The target is a YolD-like protein from Dialister, and the sequence used here may be just one domain of it. Its binding site lies along a helix that mixes hydrophobic and charged side chains, together with a neighbouring strand and nearby loops.

Target sequence: MSDKKRAVQFLPFNGLRGYDEMIRKKRKIKEPKKEISERRGAFLDLMIRSMSRGDLIRCIFYKEDHYEEESGIASKVDEIKKEIVVNDKTIPFSDIWELHDWGRAK

The binder was a nanobody (VHH), which began as: EVQLVESGGGLVQPGRSLTLSCAASGFTISYKAMGWYRQAPGKQRELVAAIFEENKNYADSVKGRFTISRDNAKNSIYLQMNSLRPEDTALYYCAAANSERNSLYWGQGTQVTVSS

Residues are numbered sequentially along each chain, without an antibody numbering scheme. All structures and outcomes below were computed rather than measured, so they are plausible predictions that remain unverified.

In the starting design, the binder's framework residues Tyr37, Leu47 and Trp106, with Leu104 of CDR3, lay against the target helix between Ala42 and Arg49. CDR2 met the end of that helix and the loop after it. Each round made one change to the best design so far, called the parent, and was judged against it.

Round 1 tried S103G in CDR3, where the binder's serine only grazed target Arg39 and Phe43. Predicted affinity was far lower, and the variant could not be placed reliably on the target. Such slight contacts do not explain the loss, though glycine's flexibility may have loosened the loop.

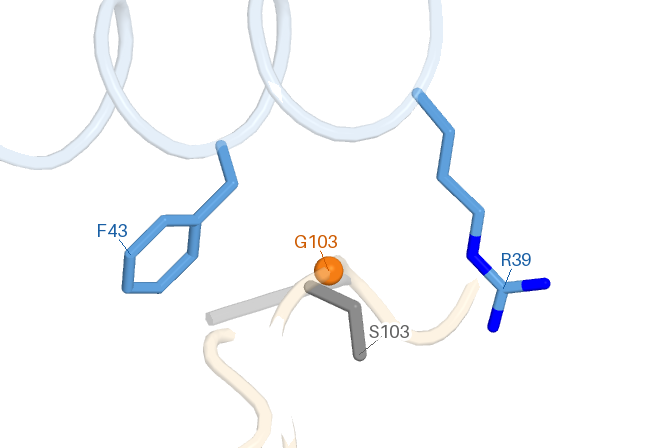
S103G beside target Arg39 and Phe43, laid onto the parent's pose, with the old side chain gray, the new one orange and target residues blue. These views use one predicted model apiece and draw its polar contacts as dashes; the text goes by what most predictions agree on, which may be fewer bonds.

Round 2 made N55Y in CDR2. The binder's Asn55 hydrogen-bonded to target Ser52 and to the backbone of Ser50 and Met51. The change was predicted to destabilize the complex severely, and no dependable binding arrangement emerged. A bulky ring probably fitted poorly where the small amide had approached the target backbone.

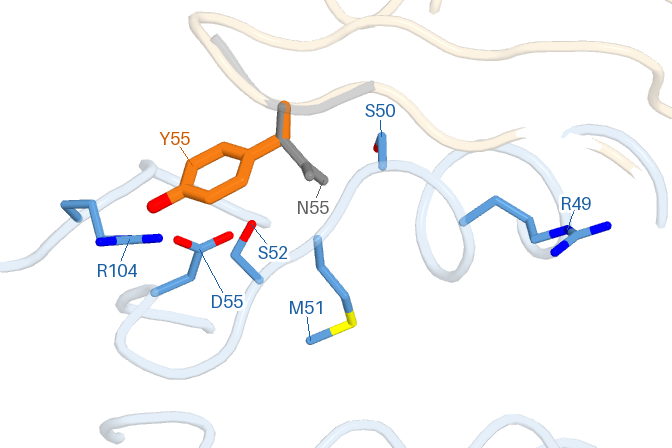
N55Y overlaid on the parent's pose, near target Ser50, Met51 and Ser52.

Round 3 introduced N102E at a CDR3 asparagine that rested against target Phe43. By the model, this variant was much less likely to bind. Its placement was uncertain, but a negative charge near target Glu98 could have been unfavorable.

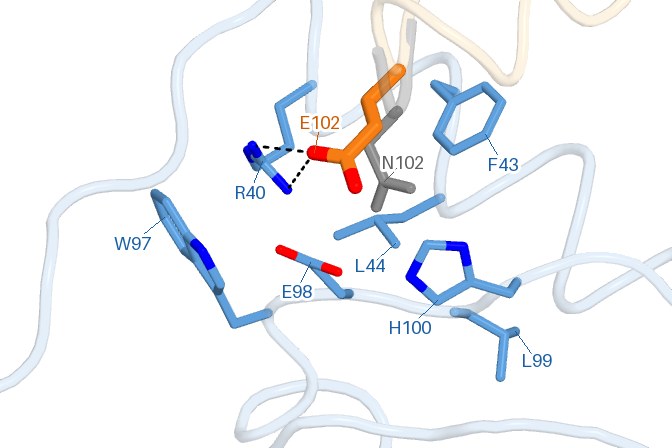
N102E with target Arg40, Phe43 and Glu98.

Round 4 gave the same Phe43-facing position a positive charge with N102R. The predicted effect was strongly negative, leaving no trustworthy contacts to inspect. Since both charges fared badly, repulsion from target Glu98 could not be the whole explanation.

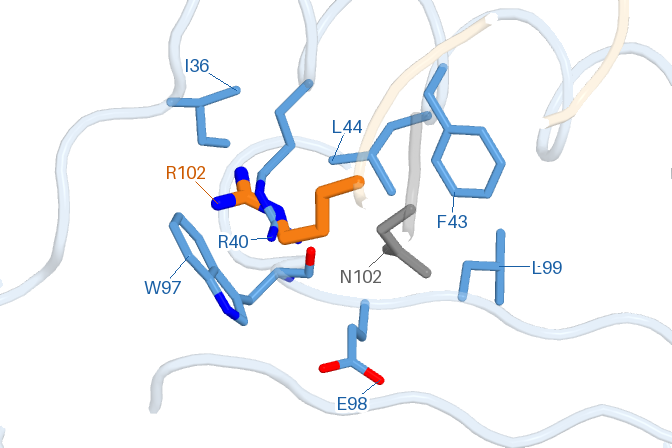
N102R on the parent's pose, among target Arg40, Phe43, Trp97 and Glu98.

Round 5 tested N102Q, which kept the amide beside target Phe43 but lengthened the side chain by one methylene. The variant was expected to be a far weaker binder and had no well-defined position on the target. In this parent, even a neutral extension seemed hard to accommodate.

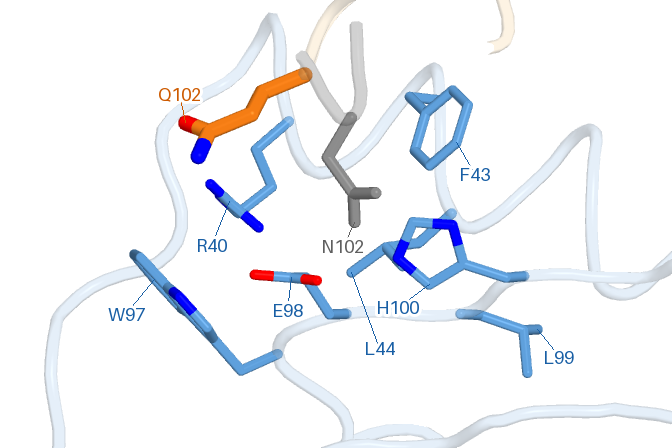
N102Q superimposed on the parent's pose, with target Phe43, Glu98 and Leu99.

Round 6 turned to CDR1 with A33M, at an alanine whose methyl group touched target Leu46. Predicted affinity fell sharply, and the model settled on no convincing complex. Methionine suits a leucine neighbour chemically, so lack of room was the likelier problem.

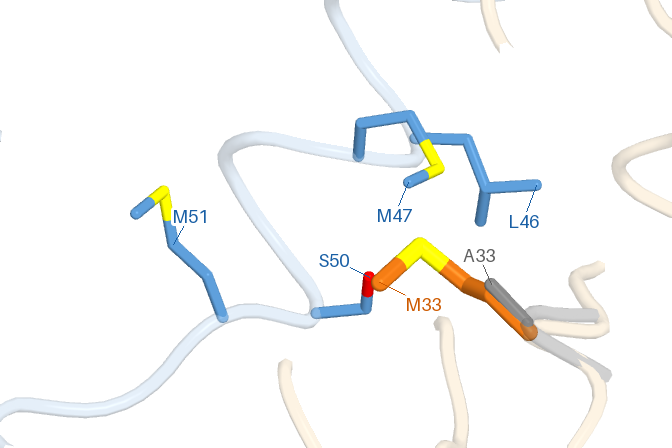
A33M laid onto the parent's pose, near target Leu46, Met47 and Ser50.

In round 7, A33L replaced that same small contact with target Leu46 by a branched side chain. This variant was far less likely to bind, by the model, and its geometry was unreliable. Together, the two changes suggested that the helix sat too close to binder position 33 for a large hydrophobic residue.

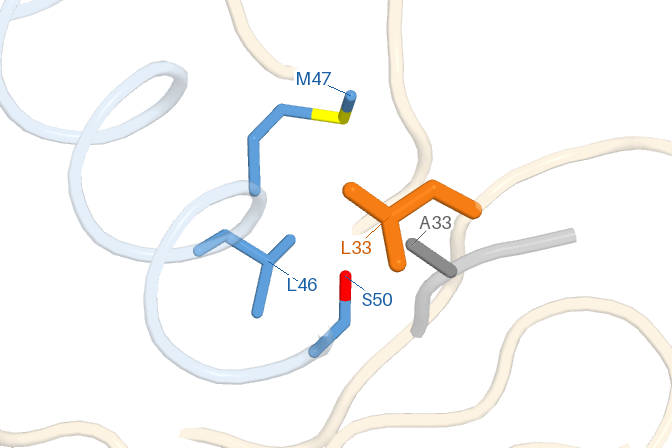
A33L facing target Leu46, Met47 and Ser50.

Round 8 made A97L at the start of CDR3, where alanine lightly brushed target Phe43, Leu46 and Met47. The change was predicted to destabilize the complex greatly, and no credible pose resulted. What looked like a hydrophobic gap may have been too shallow for leucine.

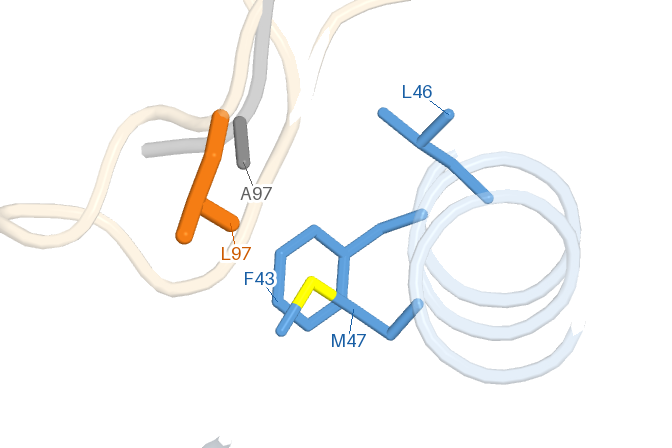
A97L on the parent's pose, beside target Phe43, Leu46 and Met47.

Round 9 tried N102V, exchanging the asparagine against target Phe43 for a compact hydrophobic residue. Predicted affinity was much lower, with the binder's placement again unresolved. Added length could not be blamed here, but valine's branching or missing amide might have disturbed the loop. The starting design remained the parent.

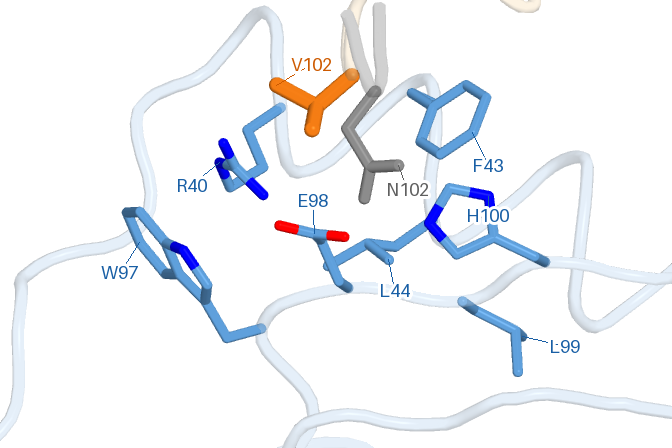
N102V overlaid on the parent's pose, with target Phe43, Leu99 and His100.

Round 10 made F52R in CDR2, where the phenylalanine ring lay against target Ser50 and Asp101. The predicted effect was strongly positive, and this variant became the parent. The binder's Arg52 formed salt bridges with target Asp55 and Asp101, despite lying near the like charge of target Arg104. Elsewhere, binder Glu53 paired with that arginine, and framework Gln44 gained packing and a hydrogen bond with target Glu38. The likely reason for the gain was that an acidic patch now had a polar partner in place of a ring that could not donate hydrogen bonds.

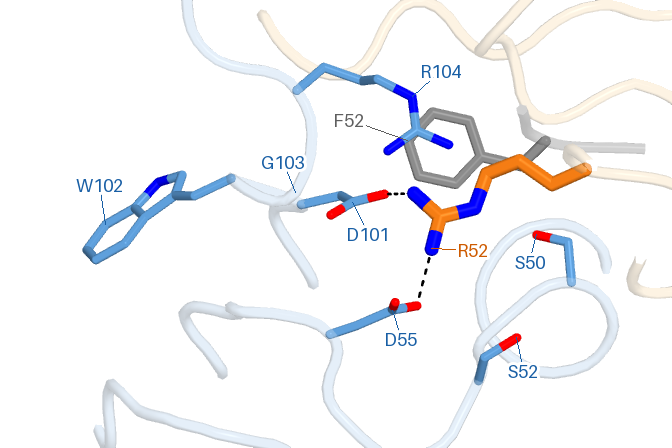
F52R among target Ser50, Asp55, Asp101 and Arg104.

Round 11 removed a hydroxyl from CDR1 with Y31F, at a tyrosine that only skimmed target Arg104. Predicted affinity was essentially unchanged, and the parent was kept. Phenylalanine made no lasting contact, as would suit a peripheral position. Hydrogen bonds from binder Gln44 to target Glu38 and from binder Asn57 to target Arg49 disappeared without evident cost.

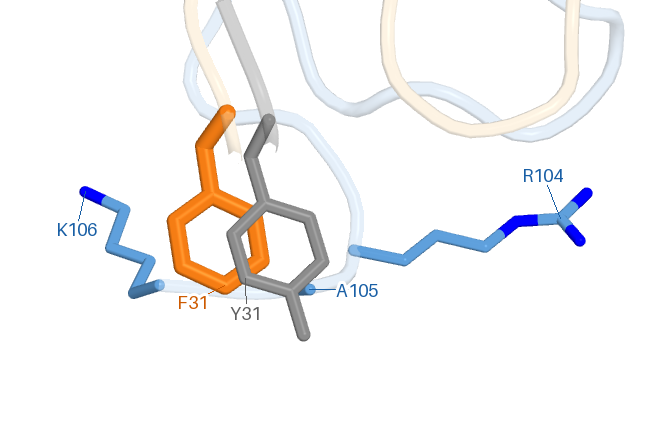
Y31F near target Arg104, Ala105 and Lys106.

Round 12 applied N102Q to the parent carrying Arg52. Here the binder's Asn102 touched target Phe43 and Glu98 and hydrogen-bonded to His100 and the backbone of Leu99. The change was predicted to stabilize the complex and was carried forward. Glutamine gave up the bond to target His100, kept the other contacts and reached target Arg40. Binder Arg52 also settled against target Ser50, and binder Ala97 against target Phe43, while binder Gln44 lost its packing on target Glu38.

This was the very change that had fared so badly in round 5. Arg52 may have anchored the binder so that a longer side chain could lie usefully between helix and strand. A verdict reached in one parent need not hold in another.

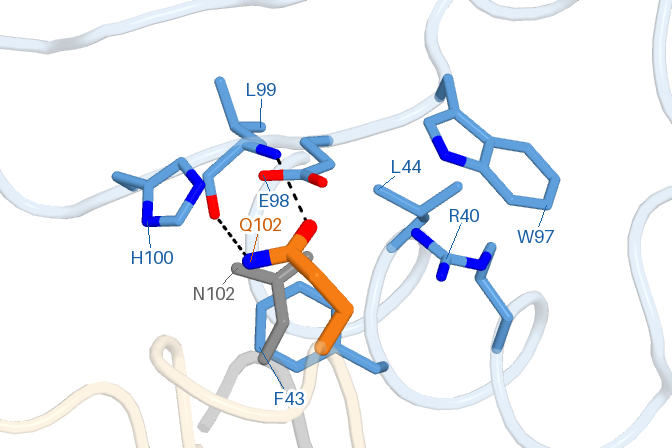
N102Q with target Arg40, Phe43, Glu98, Leu99 and His100.

Round 13 tested R52L, replacing the arginine that touched target Ser50 and formed salt bridges with Asp55 and Asp101. The variant was expected to be a much weaker binder, and no reliable complex was found. Like phenylalanine, leucine offered the acidic patch no polar partner, which probably accounted for the loss.

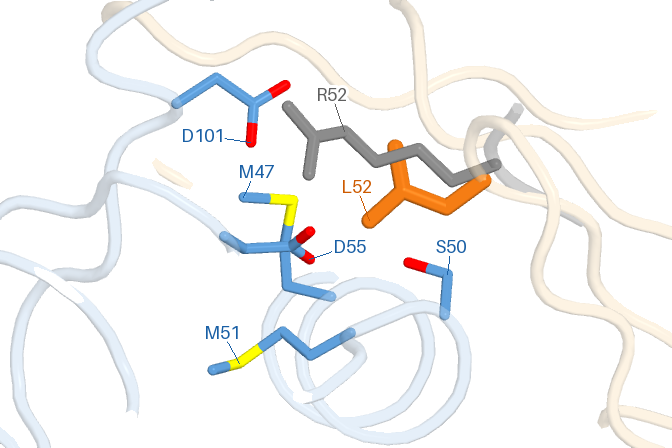
R52L laid onto the parent's pose, near target Ser50, Asp55 and Asp101.

Round 14 made N57W in CDR2. The asparagine lay against target Arg49 and hydrogen-bonded to its backbone and to target Glu79. The predicted effect was neutral, so the parent stayed. Tryptophan preserved the packing and the Glu79 bond, but the backbone bond was lost, as was the contact between binder Ala50 and target Arg49. Its broad ring may have roughly repaid those losses.

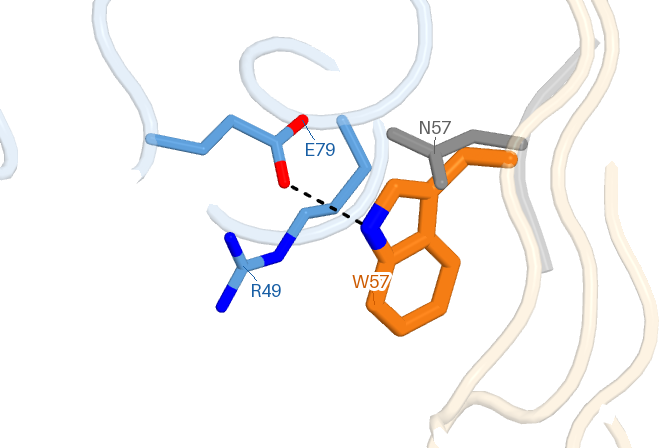
N57W beside target Arg49 and Glu79.

Round 15 tried R52Q, removing the charge that paired with target Asp55 and Asp101. By the model, the variant was about as likely to bind as the parent, which was retained. Glutamine rested on target Ser50 and hydrogen-bonded to both it and Asp101. This refined the lesson of round 10: with arginine and glutamine favored over phenylalanine and leucine, hydrogen bonding appeared to matter more than charge itself.

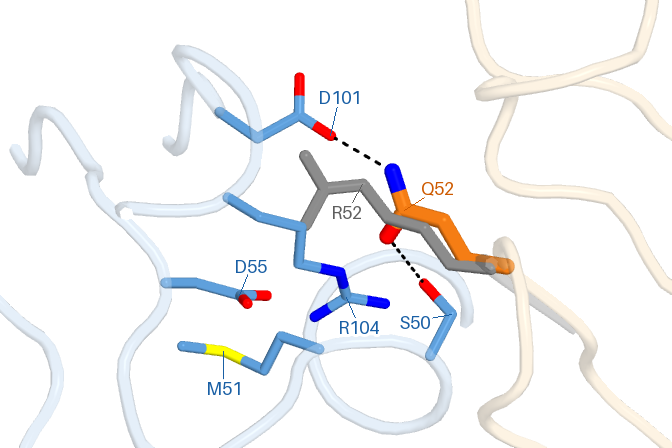
R52Q with target Ser50, Asp55 and Asp101.

Round 16 introduced Y31L at the CDR1 tyrosine, which had no persistent target contact in this parent. Predicted affinity held level, and the change was not adopted. Leucine found no steady partner either, supporting the view that this position contributed little to the interface.

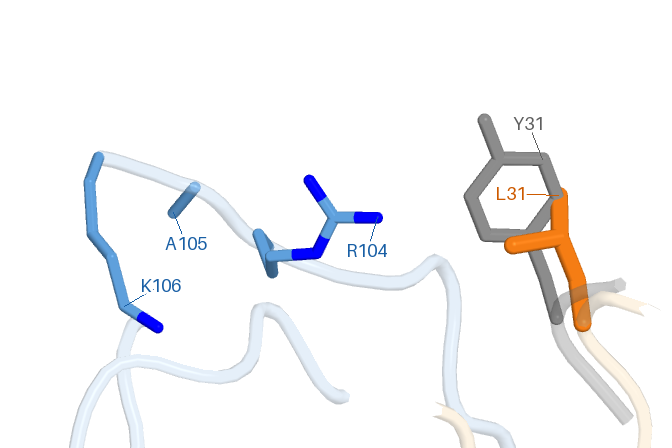
Y31L alongside target Arg104, Ala105 and Lys106.

Round 17 made N55V, where the binder's asparagine touched target Ser52 and hydrogen-bonded to the backbone of Ser50 and Met51. The modelled stability of the complex was about the same, and the parent stood. Valine simply leaned against target Ser50, so those hydrogen bonds seemed dispensable here. The tyrosine of round 2 may therefore have suffered from its bulk, although it was also tested in a different parent.

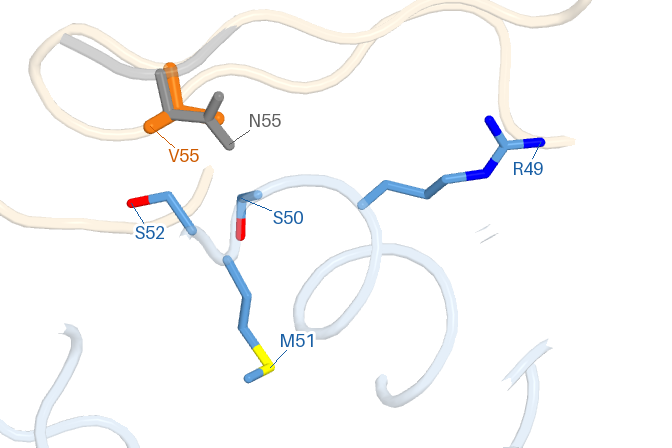
N55V next to target Ser50, Met51 and Ser52.

Round 18 tested S99Q in CDR3. The serine made only glancing contact with target Phe43 and Met47 on the helix and Leu99, His100 and Asp101 on the strand. Predicted affinity was higher, and the variant became the parent. The binder's Gln99 packed against target Met47 and Asp101 and hydrogen-bonded to the Asp101 backbone, apparently spanning a gap too wide for serine.

CDR2 adjusted as well. Binder Arg52 gained a hydrogen bond to the target's Asp101 backbone while losing its Ser50 contact and Asp55 salt bridge. Binder Glu53 formed a salt bridge with target Lys106, and binder Asn55 a hydrogen bond with target Ser52.

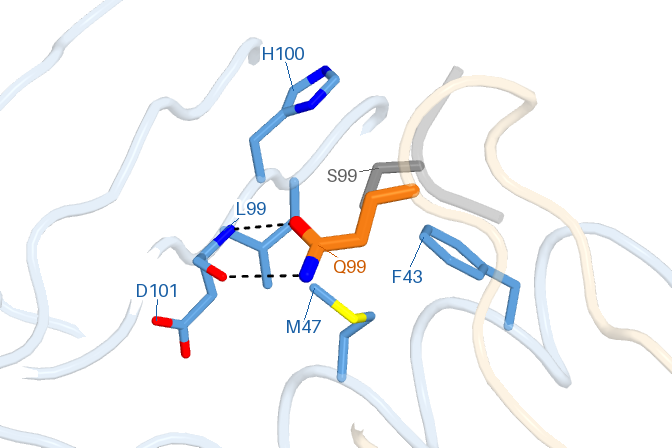
S99Q among target Phe43, Met47, His100 and Asp101.

Round 19 made Q99N, shortening the side chain that reached target Met47 and the Asp101 backbone. The variant was expected to be a weaker binder and was set aside. Asparagine barely reached those residues and made no backbone hydrogen bond. Binder Glu53 lost its salt bridge to target Lys106, although binder Arg52 regained its link to target Asp55. Because the amide was preserved, reach was probably what glutamine had supplied.

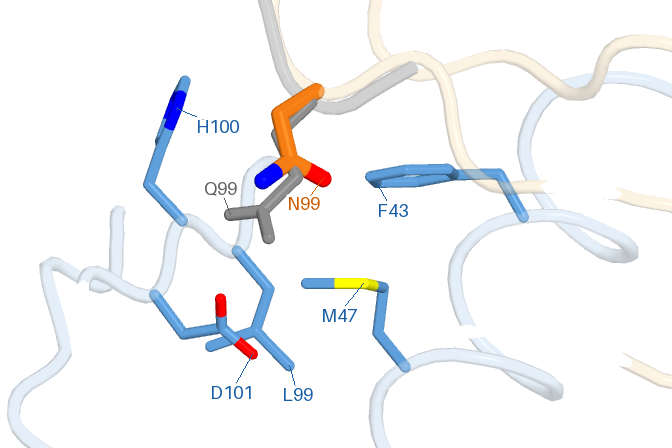
Q99N with target Phe43, Met47, His100 and Asp101.

The best design overall came from round 18 and carried F52R+S99Q+N102Q. By the model, it was far more likely to bind than the starting design.

Its sequence was: EVQLVESGGGLVQPGRSLTLSCAASGFTISYKAMGWYRQAPGKQRELVAAIREENKNYADSVKGRFTISRDNAKNSIYLQMNSLRPEDTALYYCAAANQERQSLYWGQGTQVTVSS

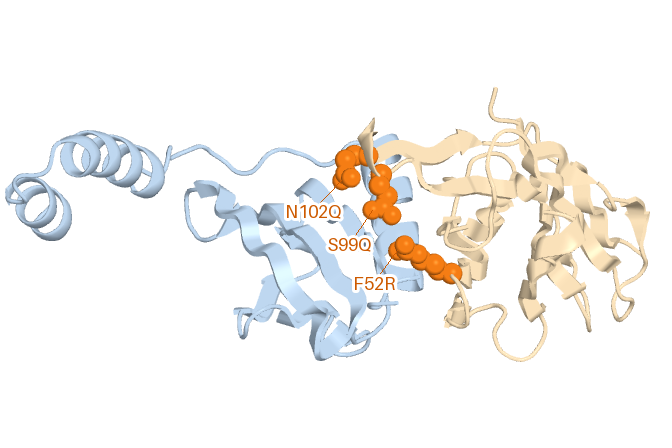
The whole final complex, with the target pale blue, the binder pale orange and the side chains changed by F52R+S99Q+N102Q as orange spheres.

Against this target, the predictions favor a close hydrophobic fit on the helix combined with polar contacts to the strand. Binder Tyr37, Leu47, Leu104 and Trp106 covered the helix around target Ala42, Phe43 and Leu46, though none was varied. Binder position 52 is best served by a long hydrogen-bond donor, arginine or glutamine, facing target Asp101. Glutamine is favored at binder positions 99 and 102, where it reached the strand's backbone, but at 102 it helped only once Arg52 was present. Binder positions 31, 55 and 57 look more permissive, with the later parents accepting phenylalanine or leucine at 31, valine at 55 and tryptophan at 57.

The predictions argue against hydrophobic residues at binder position 52 and short ones at 99. They also disfavor enlarging binder Ala33 or Ala97, or placing tyrosine at 55, glycine at 103, or valine or a charged residue at 102. These latter warnings rest on the starting design alone, and the history of position 102 shows how much the rest of the interface can matter.